# A nanobody against ThiS

The target was the bacterial thiamine biosynthesis protein ThiS: MLNISVNNQEFSVAEDCNLVQLILAAGFADQRIALAVNGEFVPKAQYSTTQLSQRDRVDIVKPIGGG

The starting nanobody, numbered sequentially along its chain, was: QVQLVESGGGLVQAGGSLRLSCAASGNLDGRFSMGWYRQTPGSQRELVATIGDKLFNDAGNTNYVDSVKGRFTISGDNAKNTVYLQMSSLKPEDTAVYYCNLKEFFPAFGIDIHYWGQGTQVTVSS

The two are predicted to dock like this:
């Protein structure tokens, strides 16, 4: 299990967790978002192939009023 | 989306008792467990006790760390979405900040989401 943060919230995720599943669990399904891992933006085309590491910081924002 | 509010900490003499409370609010419709952790300066957070899936009165789903068995009791009140930790026979080594935790499960994805309270100080004097 990897311990990561998503919008400063603690998540425990499987080592093979992909960002599509993470977006769904974080409550952003079917939304237009921008996503960064450790400050580096990740294009939507790379969500299913981006691997997470221990202590990664994931930030998910909505285009208008990211919270 | 879930908030936890702790109360009940304080200063107590060794051998005394305290009761901690943690009220949960927000979206509580999912699968979750609640529990208490504690932390001393310079150490990692340690599990103290957990109570199982959504029903605080299901006695078969409680777990305790060995150092508190027989002294601490975790319980819940479904109507108030509140979990309690009754601490008895307190020892100086129980001195710590106690944190309420709610863990929301997404087993199909292998993801757990952790929610933490602000922490409440328990100090046991000798």
């Amino acid at each position: 299990m990897l311990n990561i943060s998503v919008n400063n919230q603690e998540f425990s995720v499987a080592e093979d967790c992909n960002l599509v599943q993470l977006i769904l669990a974080a409550g952003f399904a079917d939304q237009r978002i921008a996503l960064a891992v450790n400050g580096e933006f990740v294009p939507k085309a790379q969500y299913s192939t981006t691997q997470l590491s221990q202590r990664d910081r994931v930030d998910i924002v909505k285009p208008i009023g990211g919270g | 989306q879930v908030q936890l509010v702790e109360s009940g900490g304080g200063l107590v003499q060794a051998g005394g008792s305290l009761r901690l409370s943690c009220a949960a609010s927000g979206n509580l419709d999912g699968r979750f467990s609640m529990g208490w952790y504690r932390q001393t300066p310079g150490s990692q957070r340690e599990l103290v006790a957990t109570i199982g899936d959504k029903l605080f009165n299901d006695a078969g789903n409680t777990n305790y760390v060995d150092s508190v068995k027989g002294r601490f009791t975790i319980s819940g009140d479904n109507a108030k979405n509140t979990v309690y930790l009754q601490m008895s026979s307190l020892k100086p080594e129980d001195t710590a900040v106690y944190y309420c935790n709610l863990k929301e499960f997404f087993p199909a994805f292998g993801i757990d989401i952790h929610y933490w309270g602000q922490g409440t100080q328990v100090t046991v004097s000798s």

All structures and outcomes here were computed, not measured, with each model judged at its binding interface.

## CDR3 against the helix and strand

We began with F106Y/F109N, in the binder's CDR3 loop. Phe106 lay against Ala25 of the target's helix, and Phe109 against its Gln21 and Leu24. The predicted effect on binding was strongly unfavorable. No reliable placement emerged, perhaps because the small, polar asparagine covered the helix poorly. The starting design remained our template, the best so far.

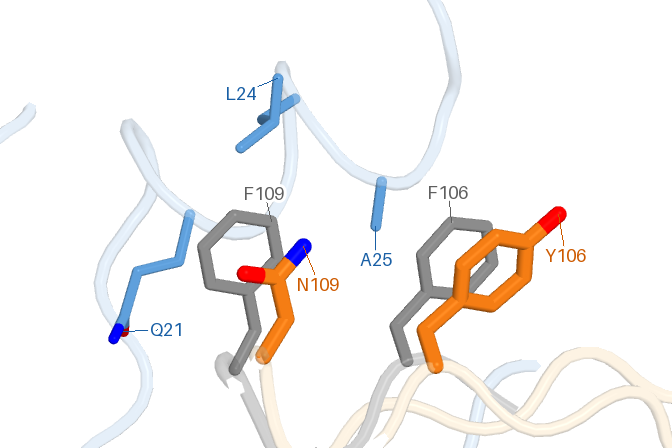
F106Y/F109N near target Gln21, Leu24 and Ala25, with old side chains gray, new ones orange and target residues blue. The close-ups each come from a single predicted structure, whose polar contacts are dashed; the discussion ignores those that don't recur across predictions.

Next came K103G/I113P. Lys103 had no lasting target contact, while Ile113 rested on the target's strand at Gln9 and Phe11. Under this mutant, the modelled interaction was heavily disfavored, and its position was uncertain. Proline lacks a backbone NH and may have distorted the segment pairing with that strand, although glycine could also have loosened the loop.

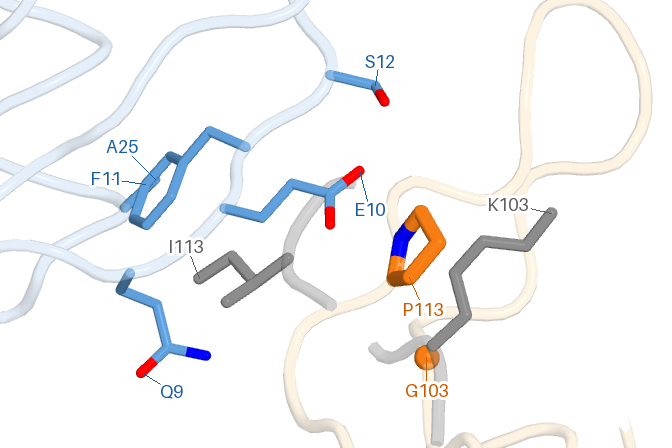
K103G/I113P laid onto the template's pose, near target Gln9 to Ser12.

In F109L/D112S, we returned to Phe109 on the helix, along with Asp112, whose backbone hydrogen-bonded to that of target Ser12. This pair yielded a tighter predicted binder and became the template. Leu109 reached Ala25 as well as Gln21 and Leu24, and Ser112 kept the backbone bond. Leucine may have fitted the helix better, though either replacement could have contributed.

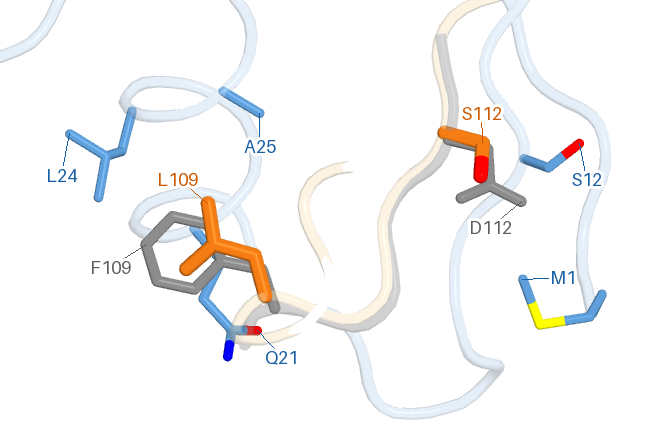
F109L/D112S with target Ser12, Gln21, Leu24 and Ala25.

F106N/I111W changed Phe106, beside target Ala25, and Ile111, which nestled between strand and helix among target Phe11, Val13, Cys17, Gln21, Leu22 and Ala25. Afterwards, the computed affinity was far lower, with no dependable model of the complex. Tryptophan was probably too bulky for that largely hydrophobic pocket.

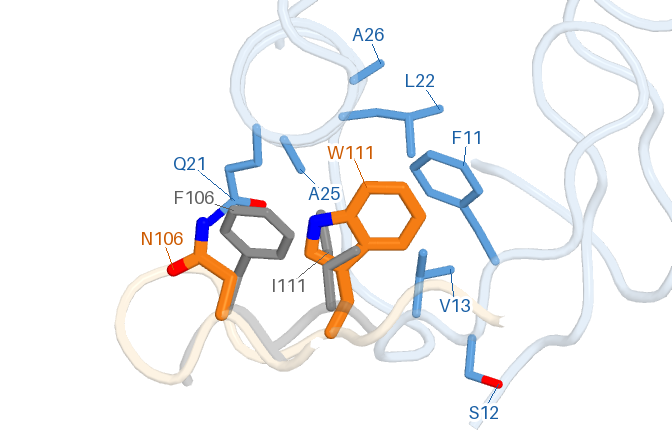
F106N/I111W laid onto the template's pose, near target Phe11, Val13, Leu22 and Ala25.

## The edges of the interface

G110S/Y115K addressed both ends of the paired segment. Gly110 shared a backbone hydrogen bond with target Ala14, and Tyr115 leaned on target Gln9. The prediction was that this weakened binding. Ser110 kept the bond and Lys115 hydrogen-bonded to Gln9, but the binder's Ile113 and His114 both lost their contacts with Gln9. The tyrosine ring may have been steadying that end.

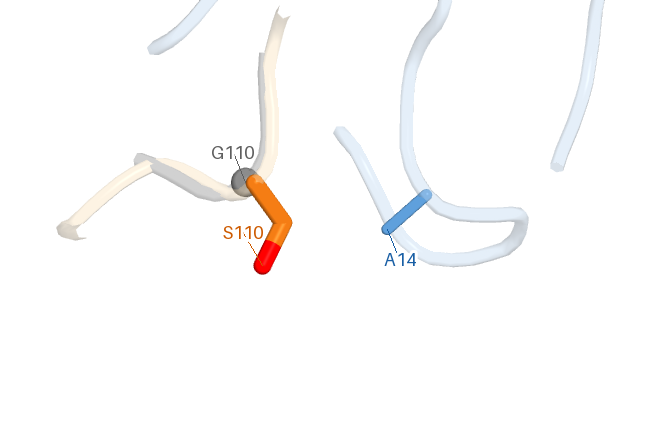
G110S beside target Ala14.

F106A/L109K replaced the template's Phe106 and Leu109, which together covered target Gln21, Leu24 and Ala25. This hurt predicted binding. Ala106 only grazed Ala25, Lys109 found no stable partner, and the binder's Ile111 lost touch with target Leu22. Removing hydrophobic cover from the helix apparently disturbed the neighboring pocket too.

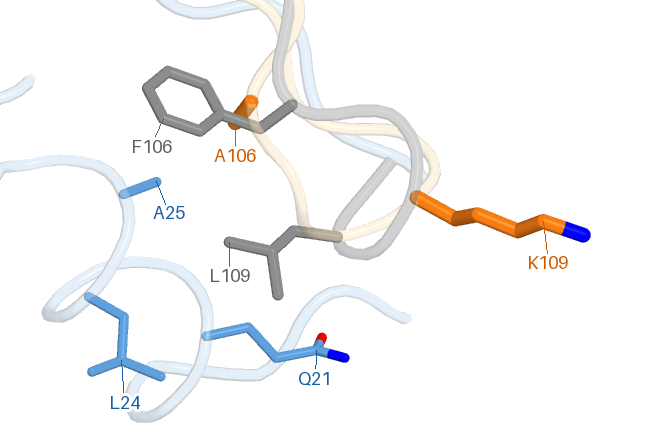
F106A/L109K facing target Gln21, Leu24 and Ala25.

With G110V/Y115H, we again replaced the glycine bonded to target Ala14 and the tyrosine on target Gln9. The computed verdict was unfavorable. Val110 kept the backbone bond and added packing against target Met1 and Ala14, but His115 scarcely reached Gln9. That loss may have outweighed the gain.

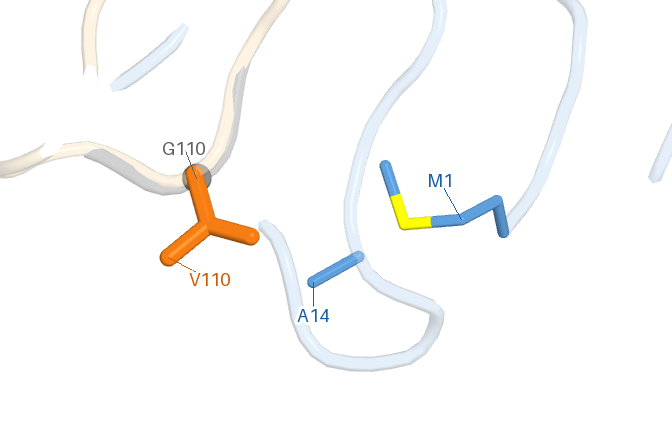
G110V with target Met1 and Ala14.

## The pocket and its neighbors

L109E/I111L altered Leu109 on the target's helix and Ile111 in the adjoining pocket. Interaction was predicted to be strongly disfavored, and the binder could not be placed with confidence. Glutamate would put a charge beside target Leu24, while leucine branches differently from isoleucine. Either might have spoiled the fit.

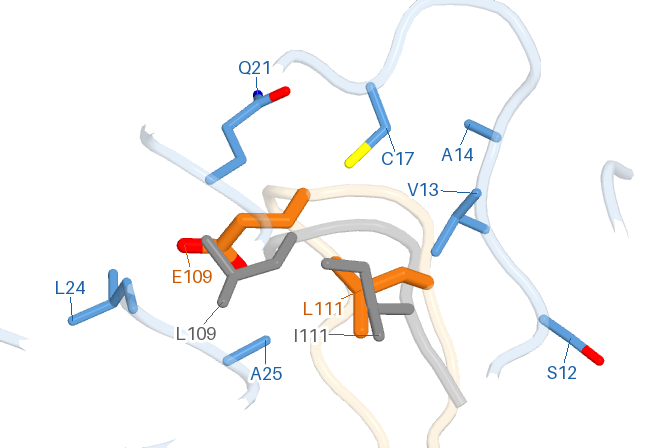
L109E/I111L near target Val13, Cys17, Gln21, Leu24 and Ala25.

F106W/Y115L exchanged two outer aromatics, Phe106 on target Ala25 and Tyr115 on target Gln9. It gave a much looser binder in the prediction, without a trustworthy pose. No contacts were available to explain this, though it was another setback involving the loss of Tyr115.

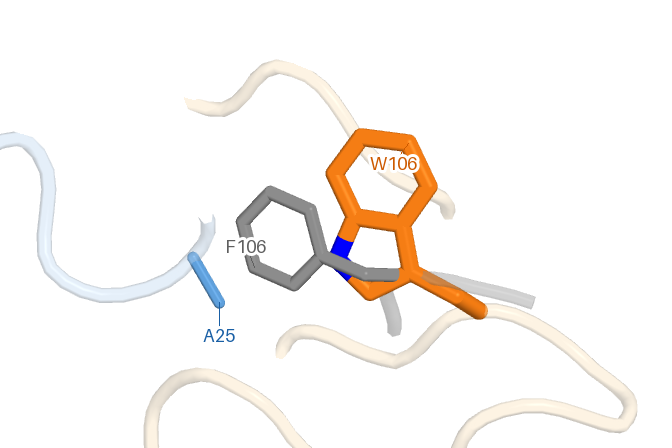
F106W laid onto the template's pose, beside target Ala25.

We then came to L109M/I113D, at the leucine on the target's helix and the isoleucine on target Gln9 and Phe11. Expected affinity fell sharply, and the complex was poorly defined. Aspartate seemed the likelier cause, since a charge is a poor partner for a phenylalanine face.

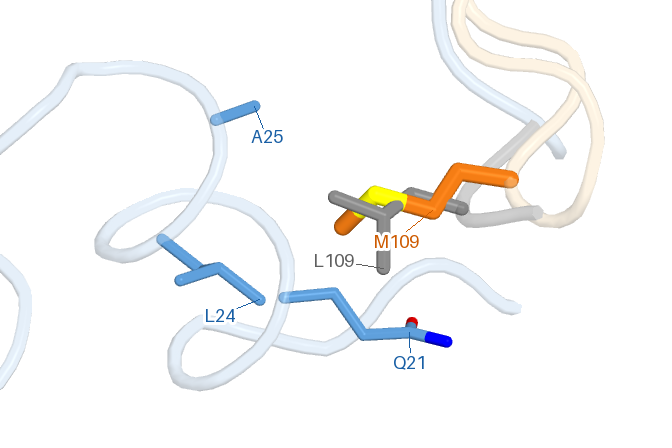
L109M laid onto the template's pose, near target Gln21, Leu24 and Ala25.

I113V/Y115F trimmed a methyl group from Ile113, on target Gln9 and Phe11, and the hydroxyl from Tyr115, also on Gln9. By the model's estimate, this weakened binding greatly. No convincing pose remained. Such small replacements suggested a closely fitted site, but we could not tell which mattered.

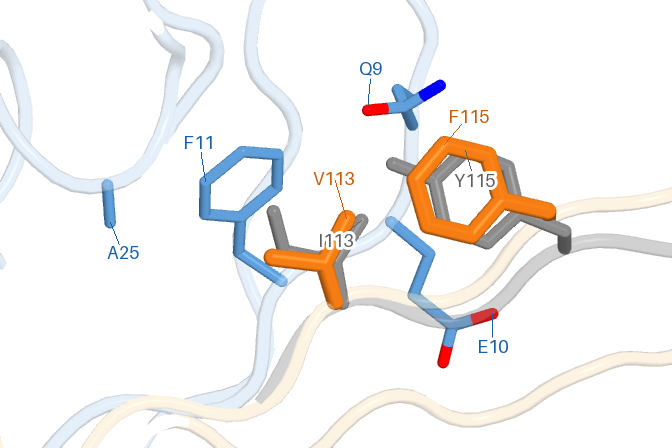
I113V/Y115F near target Gln9, Glu10 and Phe11.

L109M/I111M put methionine in place of both Leu109, against the target's helix, and Ile111, within the pocket. It badly hurt modelled binding and left the placement unresolved. Both side chains were still hydrophobic, so branched shape, or methionine's extra flexibility, probably mattered.

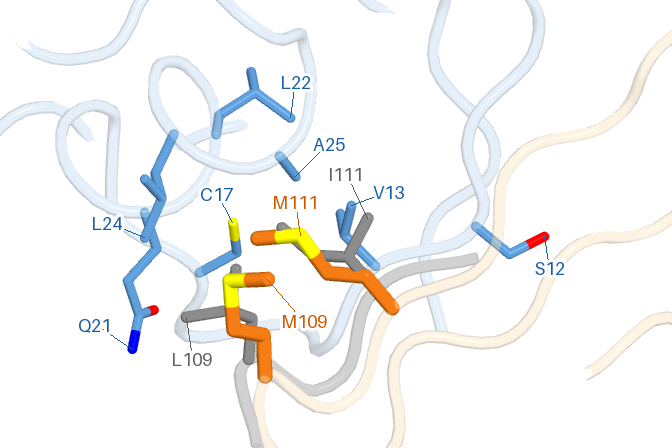
L109M/I111M near target Val13, Cys17, Gln21, Leu22, Leu24 and Ala25.

## CDR2 and the paired backbone

L55G/G110R combined Leu55 in CDR2, which had no persistent target contact, with Gly110, bonded to target Ala14. The call on predicted binding was favorable, and this mutant became the template. Arg110 kept the backbone bond, lay against Ala14 and formed a salt bridge with target Asp16, something serine and valine could not offer. Gly55 stayed off the interface, so arginine was the likelier source of the gain, although it was never tested alone.

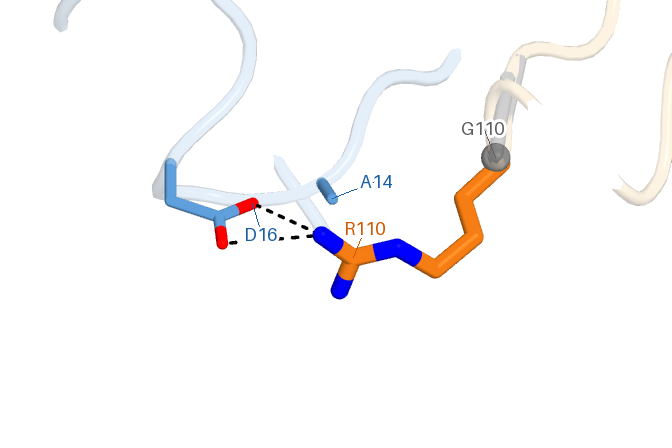
G110R with target Ala14 and Asp16.

G52D/S112I changed Gly52, also in CDR2 and without steady target contact, and Ser112, paired with the backbone of target Ser12. The modelled interaction was favored, and we carried both replacements forward. Ile112 preserved the pairing and reached target Met1, while the binder's His114 gained contact with target Phe11. Isoleucine suits an extended backbone and plausibly added hydrophobic cover. Asp52 made no lasting contact, though an indirect effect remained possible.

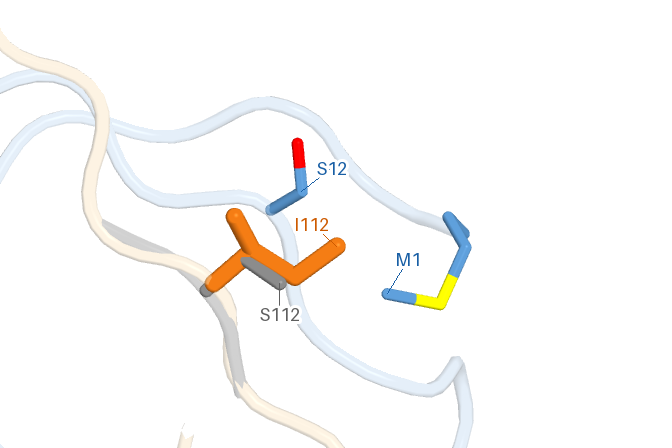
S112I with target Met1 and Ser12.

D53G/H114Y involved Asp53 in CDR2, which did not engage the target, and His114. That histidine's backbone bonded to target Gln9 and Glu10, while its side chain lay over Glu10 and Phe11 and hydrogen-bonded to Ser12. The result was a looser predicted binder. Tyr114 retained the backbone bonds and packing but merely touched Ser12, and Gly53 made no steady contact. The missing hydrogen bond may have been the cost.

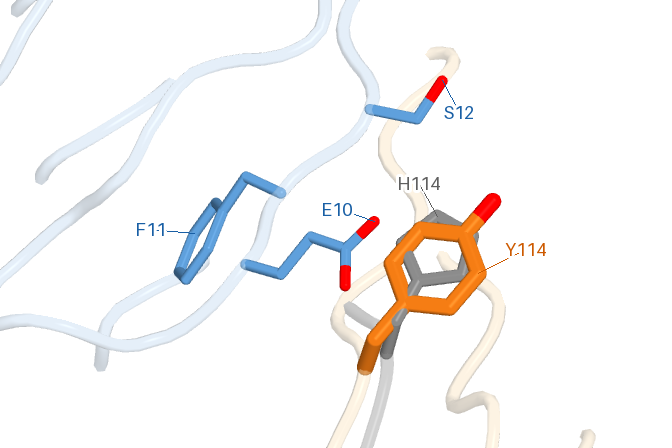
H114Y with target Glu10, Phe11 and Ser12.

## Between strand and helix

I111Q/H114N put amides in place of Ile111, in the pocket, and His114, on the target's strand. Computed affinity was far lower, and no credible arrangement appeared. Burying polar glutamine among target Phe11, Val13 and Leu22 was probably costly, and asparagine would have covered less of the strand.

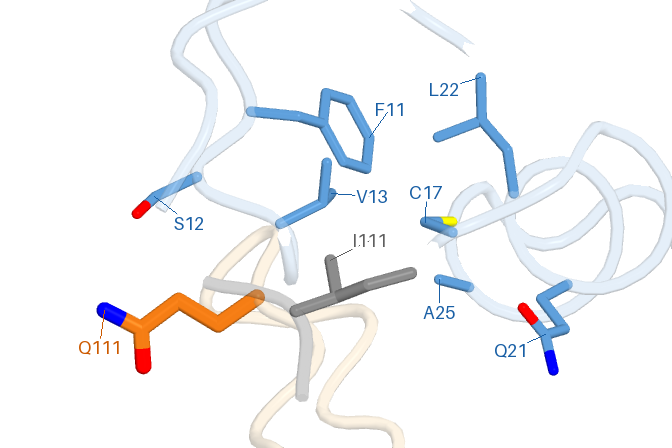
I111Q near target Phe11, Val13, Cys17, Gln21, Leu22 and Ala25.

F106R/L109V revisited Phe106, on target Ala25, and Leu109, on target Gln21, Leu24 and Ala25. The prediction left binding about unchanged, and we kept the template. Val109 touched only Gln21, but Arg106 hydrogen-bonded to the backbone of Ala25. That bond may have offset the lost packing, suggesting that position 106 need not be aromatic.

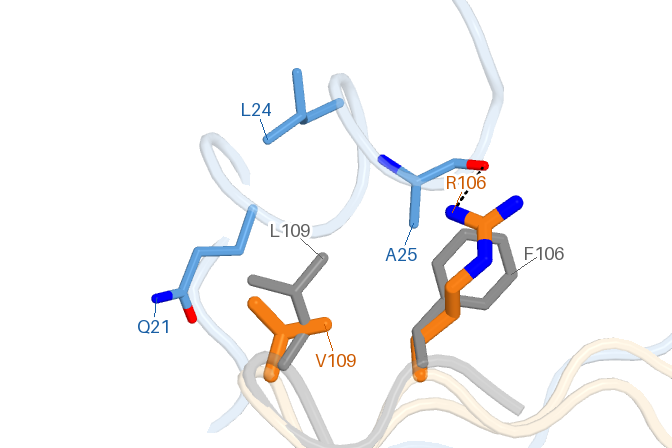
F106R/L109V with target Gln21, Leu24 and Ala25.

I111V/I113L shortened the isoleucine in the pocket and reshaped the one on target Gln9 and Phe11. This hurt predicted binding severely. Val111 still met Phe11, Val13 and Ala25 but no longer reached Cys17, Gln21 or Leu22, and Leu113 lost Gln9. The binder's Leu109 also lost target Gln21, although Ile112 gained contact with target Ser12. An underfilled pocket seemed to have loosened the grip on the helix.

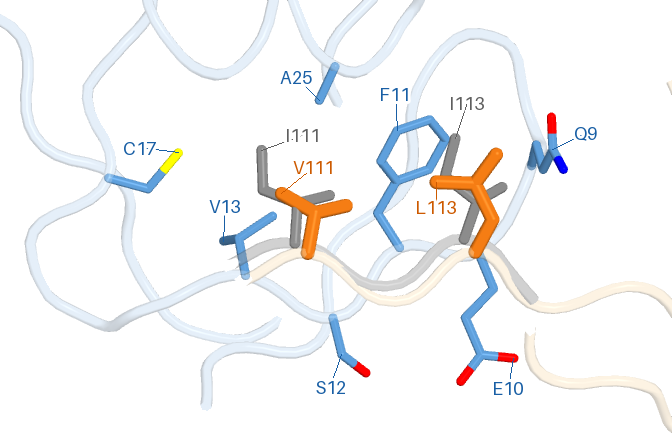
I111V/I113L near target Gln9, Phe11, Val13, Cys17 and Ala25.

## What ThiS wants from a binder

The best design carried G52D/L55G/F109L/G110R/D112I relative to the start. It was predicted to bind far better, with a confidently modelled interface.

Its sequence was: QVQLVESGGGLVQAGGSLRLSCAASGNLDGRFSMGWYRQTPGSQRELVATIDDKGFNDAGNTNYVDSVKGRFTISGDNAKNTVYLQMSSLKPEDTAVYYCNLKEFFPALRIIIHYWGQGTQVTVSS

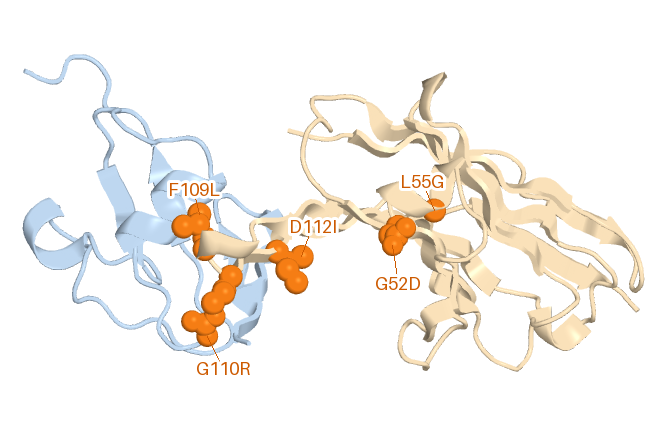
The final complex, with the target pale blue, the binder pale orange and side chains that differ from the start as orange spheres.

The predictions favored a CDR3 whose backbone paired with target Glu10, Ser12 and Ala14 through binder positions 114, 112 and 110. At the center, Ile111 filled the pocket between strand and helix, and Ile113 covered target Gln9 and Phe11. Every mutant that changed either isoleucine fared far worse, though always alongside another replacement.

Around that core, the models favored leucine at 109 against the helix, arginine at 110 reaching target Asp16, and isoleucine at 112 against target Met1. They also favored keeping His114 for its bond to target Ser12 and Tyr115 against target Gln9, while framework Trp116 hydrogen-bonded to target Glu10. Position 106 appeared to need a side chain that engaged target Ala25, as phenylalanine and arginine did.

The predictions argued against polar or charged residues at 109, 111 and 113, and against proline in the paired segment. They also discouraged assuming that one hydrophobic side chain could stand in for another at the core.